The target is a putative enzyme related to lactoylglutathione lyase, from Actinomycetes.

Target sequence: MSEWQNGIGWFEIGTDDVGSTEAFYGSVFGWQFSAQGPYREVTTPARKSIRGGVFPTEGHAPNYATFYIVVADVPGTCAAAVAAGGKVLAPPTDGPDGLVFAHLSDPTGNHIAVYSPQTGKDV

Starting nanobody, numbered sequentially along the chain: QVQLVESGGGLVQSGDSLRLSCTASGRGFSKLLLGWYRQAPGKRRELVADIGLLDATEYADSVKGRFTISRDNTKDTVYLQMNSLKPEDTAVYYCNAVDNKYASDYWGKGTQVTVSS

Structure prediction before any mutation:
Amino acid sequence: MSEWQNGIGWFEIGTDDVGSTEAFYGSVFGWQFSAQGPYREVTTPARKSIRGGVFPTEGHAPNYATFYIVVADVPGTCAAAVAAGGKVLAPPTDGPDGLVFAHLSDPTGNHIAVYSPQTGKDV
Amino acid sequence: QVQLVESGGGLVQSGDSLRLSCTASGRGFSKLLLGWYRQAPGKRRELVADIGLLDATEYADSVKGRFTISRDNTKDTVYLQMNSLKPEDTAVYYCNAVDNKYASDYWGKGTQVTVSS
């Protein structure tokens, strides 16, 4: 069992205005952002912080700030979440780098996410 | 997969200096939280120093002012400069790397530092 399992491994800000979002977090908190494609990876200046991303929603979803819980089995976790009164907001999807992720709603409507990291993208 | 190899340990006298090095193999070195831990006989492994992706550092109270962690992303290497060594610093020193994107922690095999009085 991974020391990360069932913990928070990644955060994400979904936004309809990536430029304004990056300007805000950069100027206020000193966050830095990758420029590799439309998804932006975030590095914070704190040494005890996880990294995260900025996702361009392009107006297709409300803006959000959420976190990803590390799980071993994303499809299985989605089924368990539904059985516990949650909803699947985005079904299990293969991400870049071999990750699998999904977005969920807990029973009270909070947007959360889960992912299953895979061994290296060149495996 | 990240593999970590420590070097620079040895036997020294109280008051001496040593510089430990840890070289990482694999991709993404600049995206890792890097640290040095140590374990003395009969004690739990403890944090000595770590350094974040934007070079923020933390040190154990027992080493502040004497030890300095640094990283060189061009050589995929993290260093621990240890000055004013004391017998209490005797331990196996381990390099650690954390990659939260892949929910992974990596450890070296350790290098012995022994400080005689």

All structures and binding outcomes here are computed predictions, and none comes from an assay.

## Trial 1: A56I + N100Y + K101L

A56I + N100Y + K101L is predicted to render the binder less potent than its parent, the starting design. In CDR3, N100 hydrogen-bonds to the backbone of target G9 and R51, and K101 forms a salt bridge with target E41. A56, in CDR2, only grazes the target. The variant cannot be placed reliably, but losing the amide and the charge is a plausible cause. The parent stays.

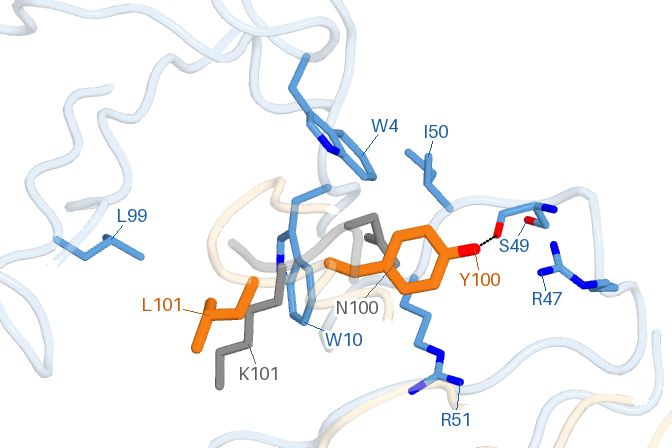
N100Y and K101L near target W4, W10 and R51, with old side chains gray, new ones orange and target residues blue. Throughout, dashed lines are the polar contacts of just the one model drawn; the text goes by what most predictions agree on, which may be fewer bonds.

## Trial 2: L54Q + E58P + D105Q

L54Q + E58P + D105Q seems to diminish predicted affinity. In the parent's CDR2, L54 rests against target Q32, T43, T44 and P45, while E58 pairs with target R47 and K48. In CDR3, D105 hydrogen-bonds to target W4. The changes make a nonpolar side chain polar and remove both acids. No dependable bound structure emerges to separate these effects, and the changes are dropped.

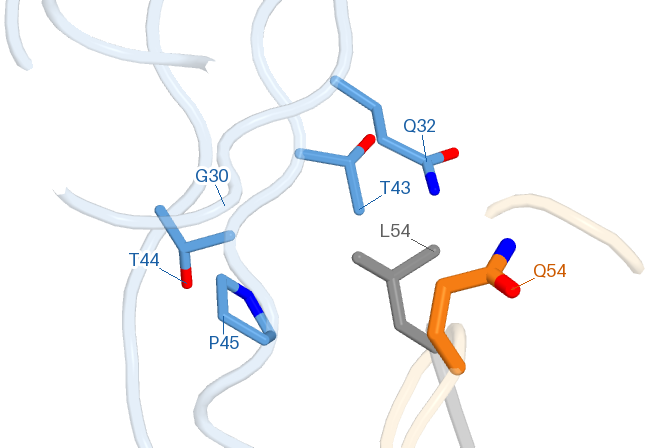
L54Q, overlaid on the parent's pose, with target Q32, T43, T44 and P45.

## Trial 3: K101L

Looking at K101L alone, the predicted binding verdict is unfavorable. The parent's lysine lays its carbon chain against target W10 and offers its charge to target E41. Leucine could provide the nonpolar contact but not the salt bridge. The variant's placement is uncertain, yet the result suggests that this site needs more than hydrophobic bulk. K101 stays.

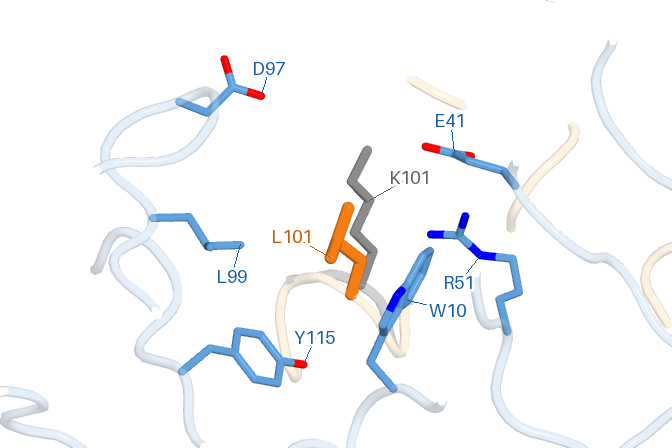
K101L with target W10, E41 and Y115.

## Trial 4: T57E + K101Q + D105V

T57E + K101Q + D105V renders the binder less potent in the prediction and is discarded. T57, in CDR2, only skims target R47, and valine at 105 cannot make a side-chain hydrogen bond to target W4. Glutamine at 101 is polar but, like leucine, has no charge for target E41. That fits a need for the salt bridge, though the accompanying changes and an unresolved binding mode limit the inference.

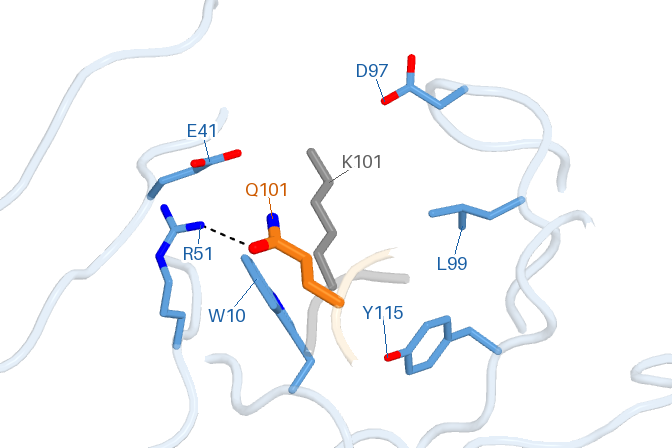
K101Q with target W10, E41 and R51.

## Trial 5: V98L

V98L seems to lower computed affinity. V98, at the base of CDR3, lies against the ring of target W4. Leucine is also hydrophobic, but it is longer and branches farther from the backbone. The site may favor a compact side chain, although there is no reliable model of the variant to show a clash. V98 remains.

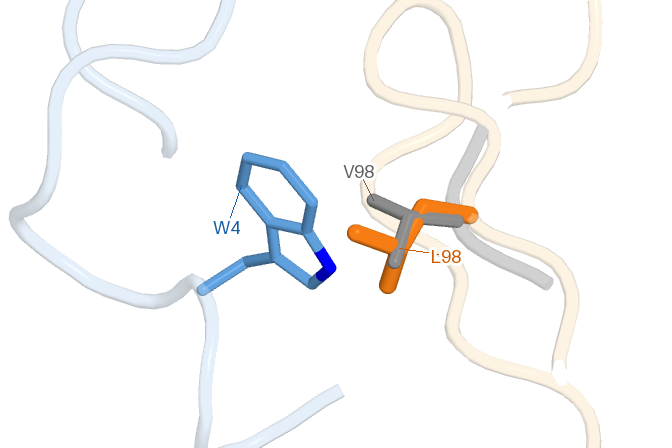
V98L beside target W4.

## Trial 6: L53P + S104K

For L53P + S104K, the predicted binding verdict is favorable. In CDR2, proline keeps the leucine's contact with target T43 but loses the one with target R51. In CDR3, the new lysine merely brushes target W4 and V123, where serine brushed W4. These contacts do not explain the gain, and neither change can be credited alone. The variant becomes the parent.

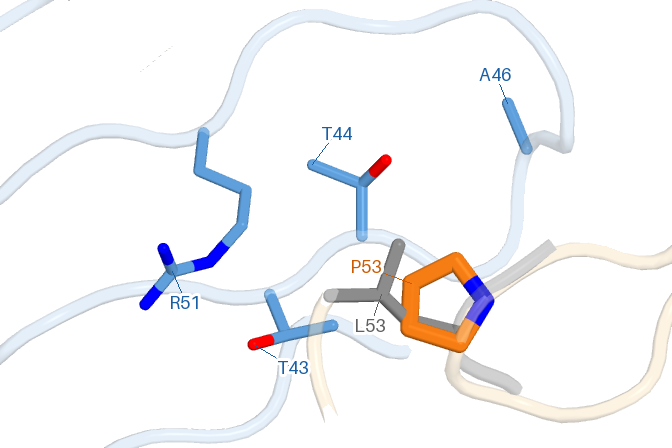
L53P with target T43, T44 and R51.

## Trial 7: D105K

D105K is predicted to render the binder more potent. The aspartate, which lay near target E3 in the starting design, makes only slight contact with target W4 in this parent. Lysine forms a salt bridge with E3 and rests against W4, so the gain probably reflects a better charge match. Binder N100 also acquires a hydrogen bond to W4, while losing its bond to the target G9 backbone and its packing against target W4 and I50. K105 is carried forward.

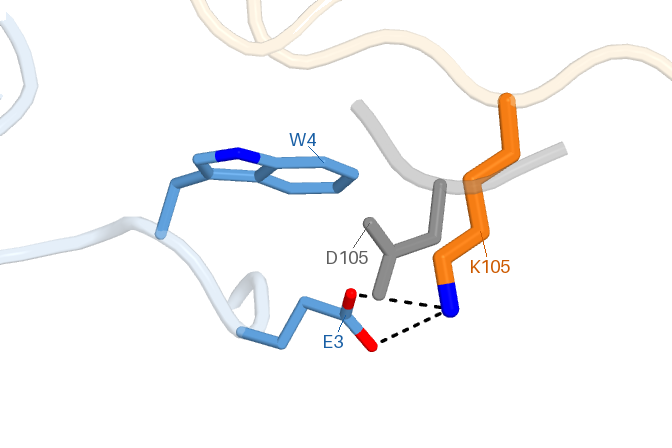
D105K with target E3 and W4.

## Trial 8: E58P + V98F

E58P + V98F seems to diminish predicted affinity sharply. Proline removes the salt bridge from E58 to target R47 and constrains the backbone. Phenylalanine puts a large ring where V98 now only grazes target W4, echoing the enlargement in trial 5. Either could be responsible, since the variant has no trustworthy bound arrangement. Both are dropped.

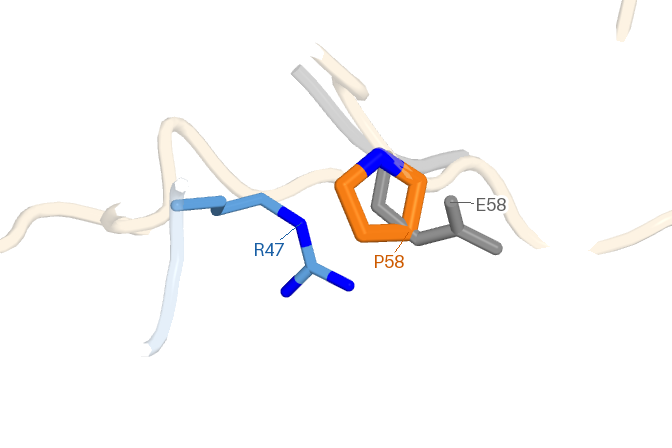
E58P, overlaid on the parent's pose, beside target R47.

## Trial 9: R27F + K31Q + A56Y

Looking at R27F + K31Q + A56Y, the computed binding verdict is unfavorable. In CDR1, the parent's R27 forms a salt bridge with target D97, whereas phenylalanine finds no lasting contact. Q31 removes a positive charge near target R51 and hydrogen-bonds to target T43. Y56 lies against target P45, where alanine met R47. The lost salt bridge may outweigh the apparent benefits at 31, and the parent stays.

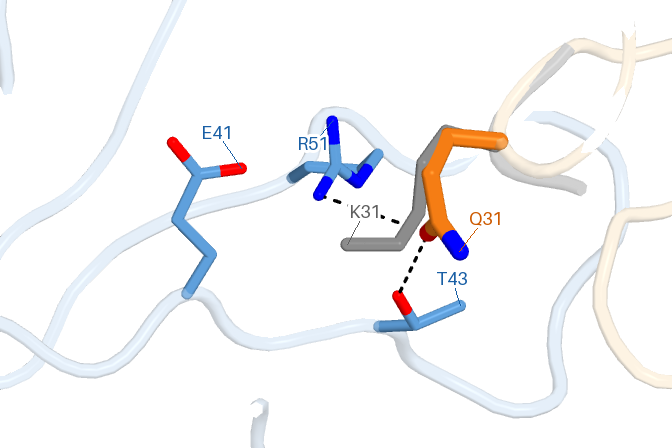
K31Q with target E41, T43 and R51.

## Trial 10: G52Y + T57V + N100G

G52Y + T57V + N100G is expected to render the binder far less potent and is discarded. G52 and T57 lie at the fringe of target R47, and a tyrosine may not fit where CDR2 had no side chain. Glycine at 100 removes the amide available to bond with target W4 and may loosen CDR3. These remain conjectures, as the variant cannot be positioned with confidence.

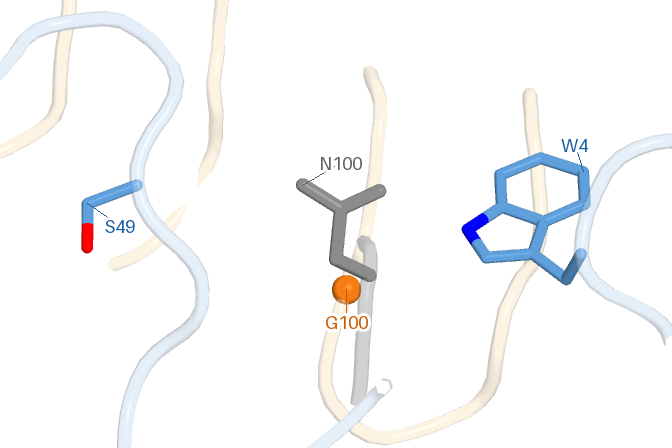
N100G, overlaid on the parent's pose, with target W4 and S49.

## Trial 11: K31R + G52S + E58I

K31R + G52S + E58I seems to cut modelled affinity severely. Arginine at 31 keeps a positive charge at a position close to target R51, serine adds bulk at 52, and isoleucine cannot replace the salt bridge from E58 to target R47. The variant's contacts are uncertain. Losing that acid and filling the glycine position both recur among the weaker designs, but neither is tested alone. The parent stays.

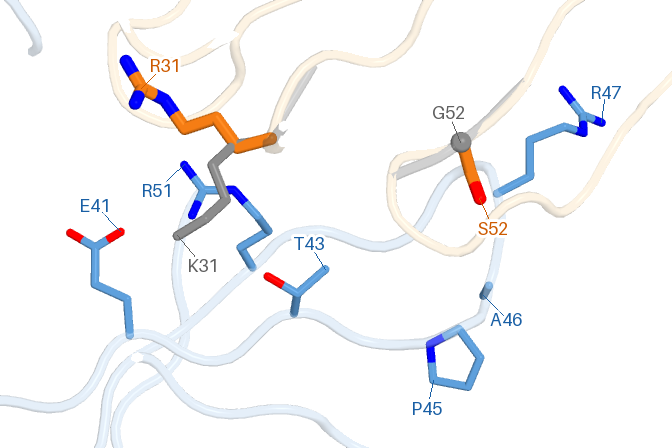
K31R and G52S, overlaid on the parent's pose, with target T43, R47 and R51.

## Trial 12: R27H + D50T + Y102F

For R27H + D50T + Y102F, the predicted binding verdict is strongly unfavorable. H27 loses the salt bridge to target D97. F102 still lies against target D97 and L99 but lacks the hydroxyl that bonded to D97. In CDR2, T50 offers target R47 a hydrogen bond in place of a salt bridge.

New salt bridges from binder D99 to target R51 and from binder K101 to target D97, along with a hydrogen bond from binder K31 to target S34, apparently fail to compensate. The changes are dropped.

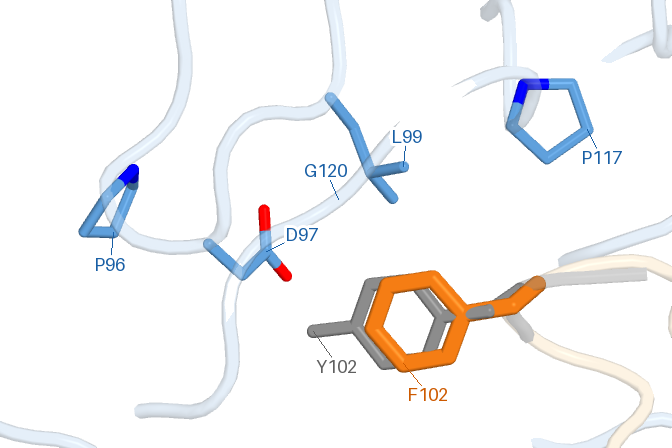
Y102F with target P96, D97 and L99.

## Trial 13: L33Y + P53L + T57N

L33Y + P53L + T57N is predicted to render the binder more potent. In CDR1, L33 hardly reaches target R47, whereas tyrosine lies along target R47, K48 and S49 and hydrogen-bonds to the S49 backbone. Restoring L53 recovers the contact with target R51, and N57 stays peripheral.

Binder D50 gains a salt bridge to target K48 and binder N100 a bond to the target S49 backbone, although binder K101 now sits near the like charge of target R51. Fuller coverage of this target loop probably helps, but the credit cannot be divided. The variant becomes the parent.

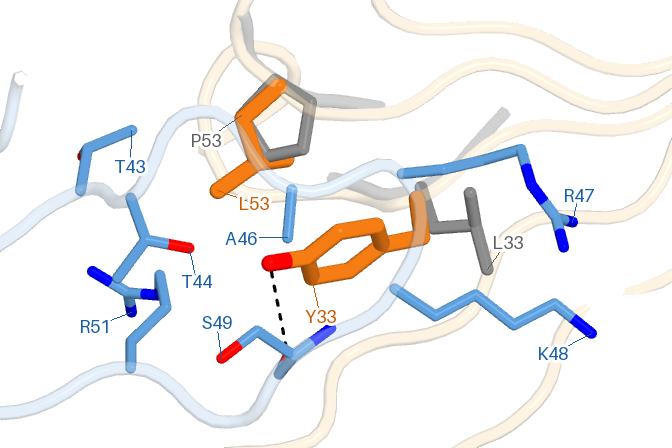
L33Y and P53L with target T43, R47, K48, S49 and R51.

## Trial 14: L53S + K104N

L53S + K104N seems to reduce predicted affinity greatly. In the parent, L53 contacts target T43 and R51, and K104 lies against target T119. Both replacements are shorter and polar, and may withdraw useful nonpolar surface, though no credible bound model confirms this. Neither is kept.

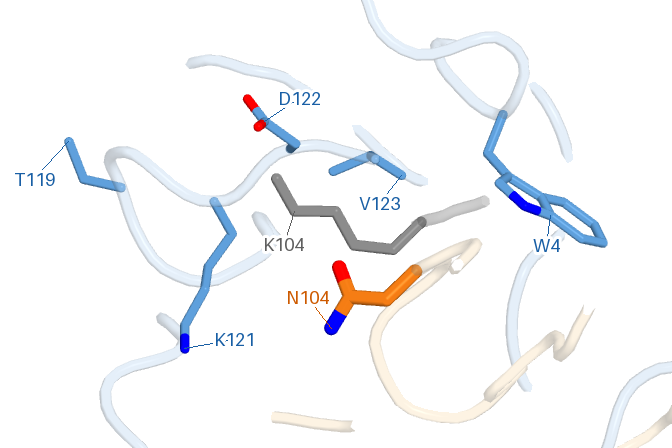
K104N with target W4, T119 and V123.

## Trial 15: L53R + Y102W

Looking at L53R + Y102W, the modelled binding verdict is strongly unfavorable. Arginine brings a positive charge to a position that faces target R51. Tryptophan enlarges the ring at 102 and removes the hydroxyl that bonds to target D97. Repulsion and poor fit are both plausible, but the binding mode is unresolved. The parent stays.

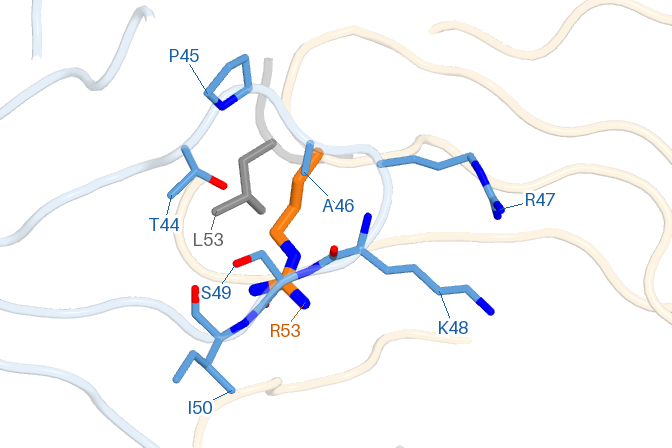
L53R, overlaid on the parent's pose, with target T44, P45, A46 and R47.

## Trial 16: Y102V + A103F

Y102V + A103F renders the binder much less potent in the prediction. V102 touches target P117, giving up the tyrosine's hydrogen bond to target D97 and its packing against D97 and L99. F103 keeps the alanine's contact with target W4 and adds G9 and V70. Meanwhile, binder Y33 loses its packing against target S49, and binder N100 its bond to W4. The added bulk apparently does not repay these losses, and both changes are dropped.

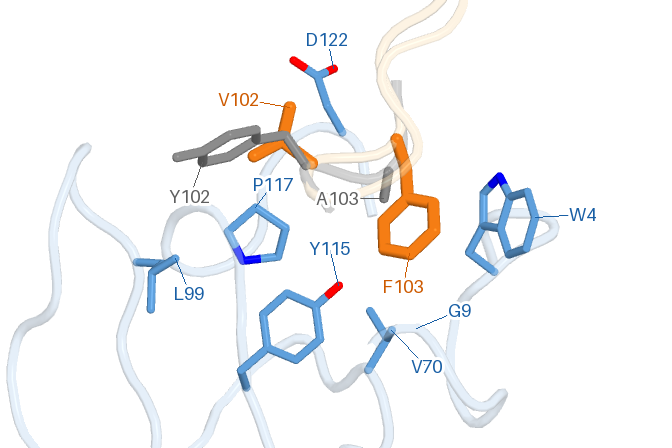
Y102V and A103F with target W4, G9, V70, L99 and P117.

## Trial 17: I51L + D99S

I51L + D99S seems to diminish computed affinity steeply and is discarded. In the parent, I51 in CDR2 only skims target R47, and D99 in CDR3 only skims target W4, so direct contacts do not explain the result. The variant has no reliable placement, and these residues may matter by holding their loops in shape.

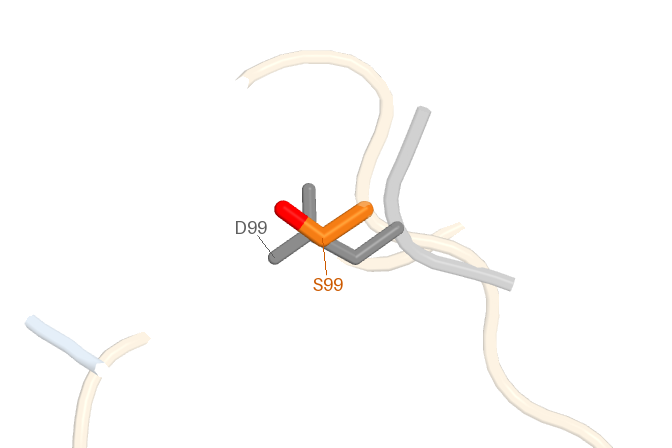
D99S, with no target residue close enough to be drawn.

## The resulting design

The best design comes from trial 13 and differs from the start by L33Y + T57N + S104K + D105K. It is predicted to bind far better than the start, with moderate confidence in the modelled interface.

Final sequence: QVQLVESGGGLVQSGDSLRLSCTASGRGFSKLYLGWYRQAPGKRRELVADIGLLDANEYADSVKGRFTISRDNTKDTVYLQMNSLKPEDTAVYYCNAVDNKYAKKYWGKGTQVTVSS

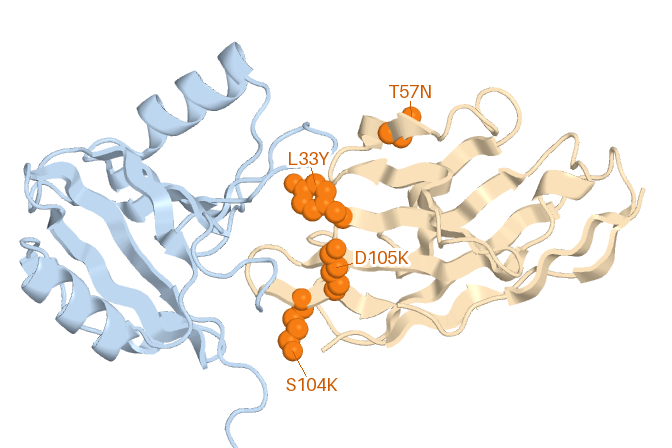
The final complex, with the target pale blue, the binder pale orange and side chains that differ from the start as orange spheres.

## What the target favors

The predictions favor matching the target's charges. Its acids suit binder K105 opposite E3, K101 opposite E41 and R27 opposite D97, and the two lysines have support from single changes. Its basic loop, with R47 and K48, suits the binder's acidic D50 and E58, together with Y33, which offers both a ring and a hydrogen bond to the target S49 backbone.

Around these pairs, the models favor nonpolar side chains at binder 53 and 54 against the target T43 region, and compact V98 and A103 against target W4. They also favor the amide of N100 for target W4 and S49, the ring and hydroxyl of Y102 for target D97 and L99, and the long chain of K104 beside target T119.

The clearest things to avoid are leucine in place of K101 or V98, and an acid at 105. Evidence from combined changes also argues against removing the other charged partners, replacing Y102, adding a side chain at G52, making position 53 polar or charged, and assuming that I51 and D99 are free to vary because they make little contact.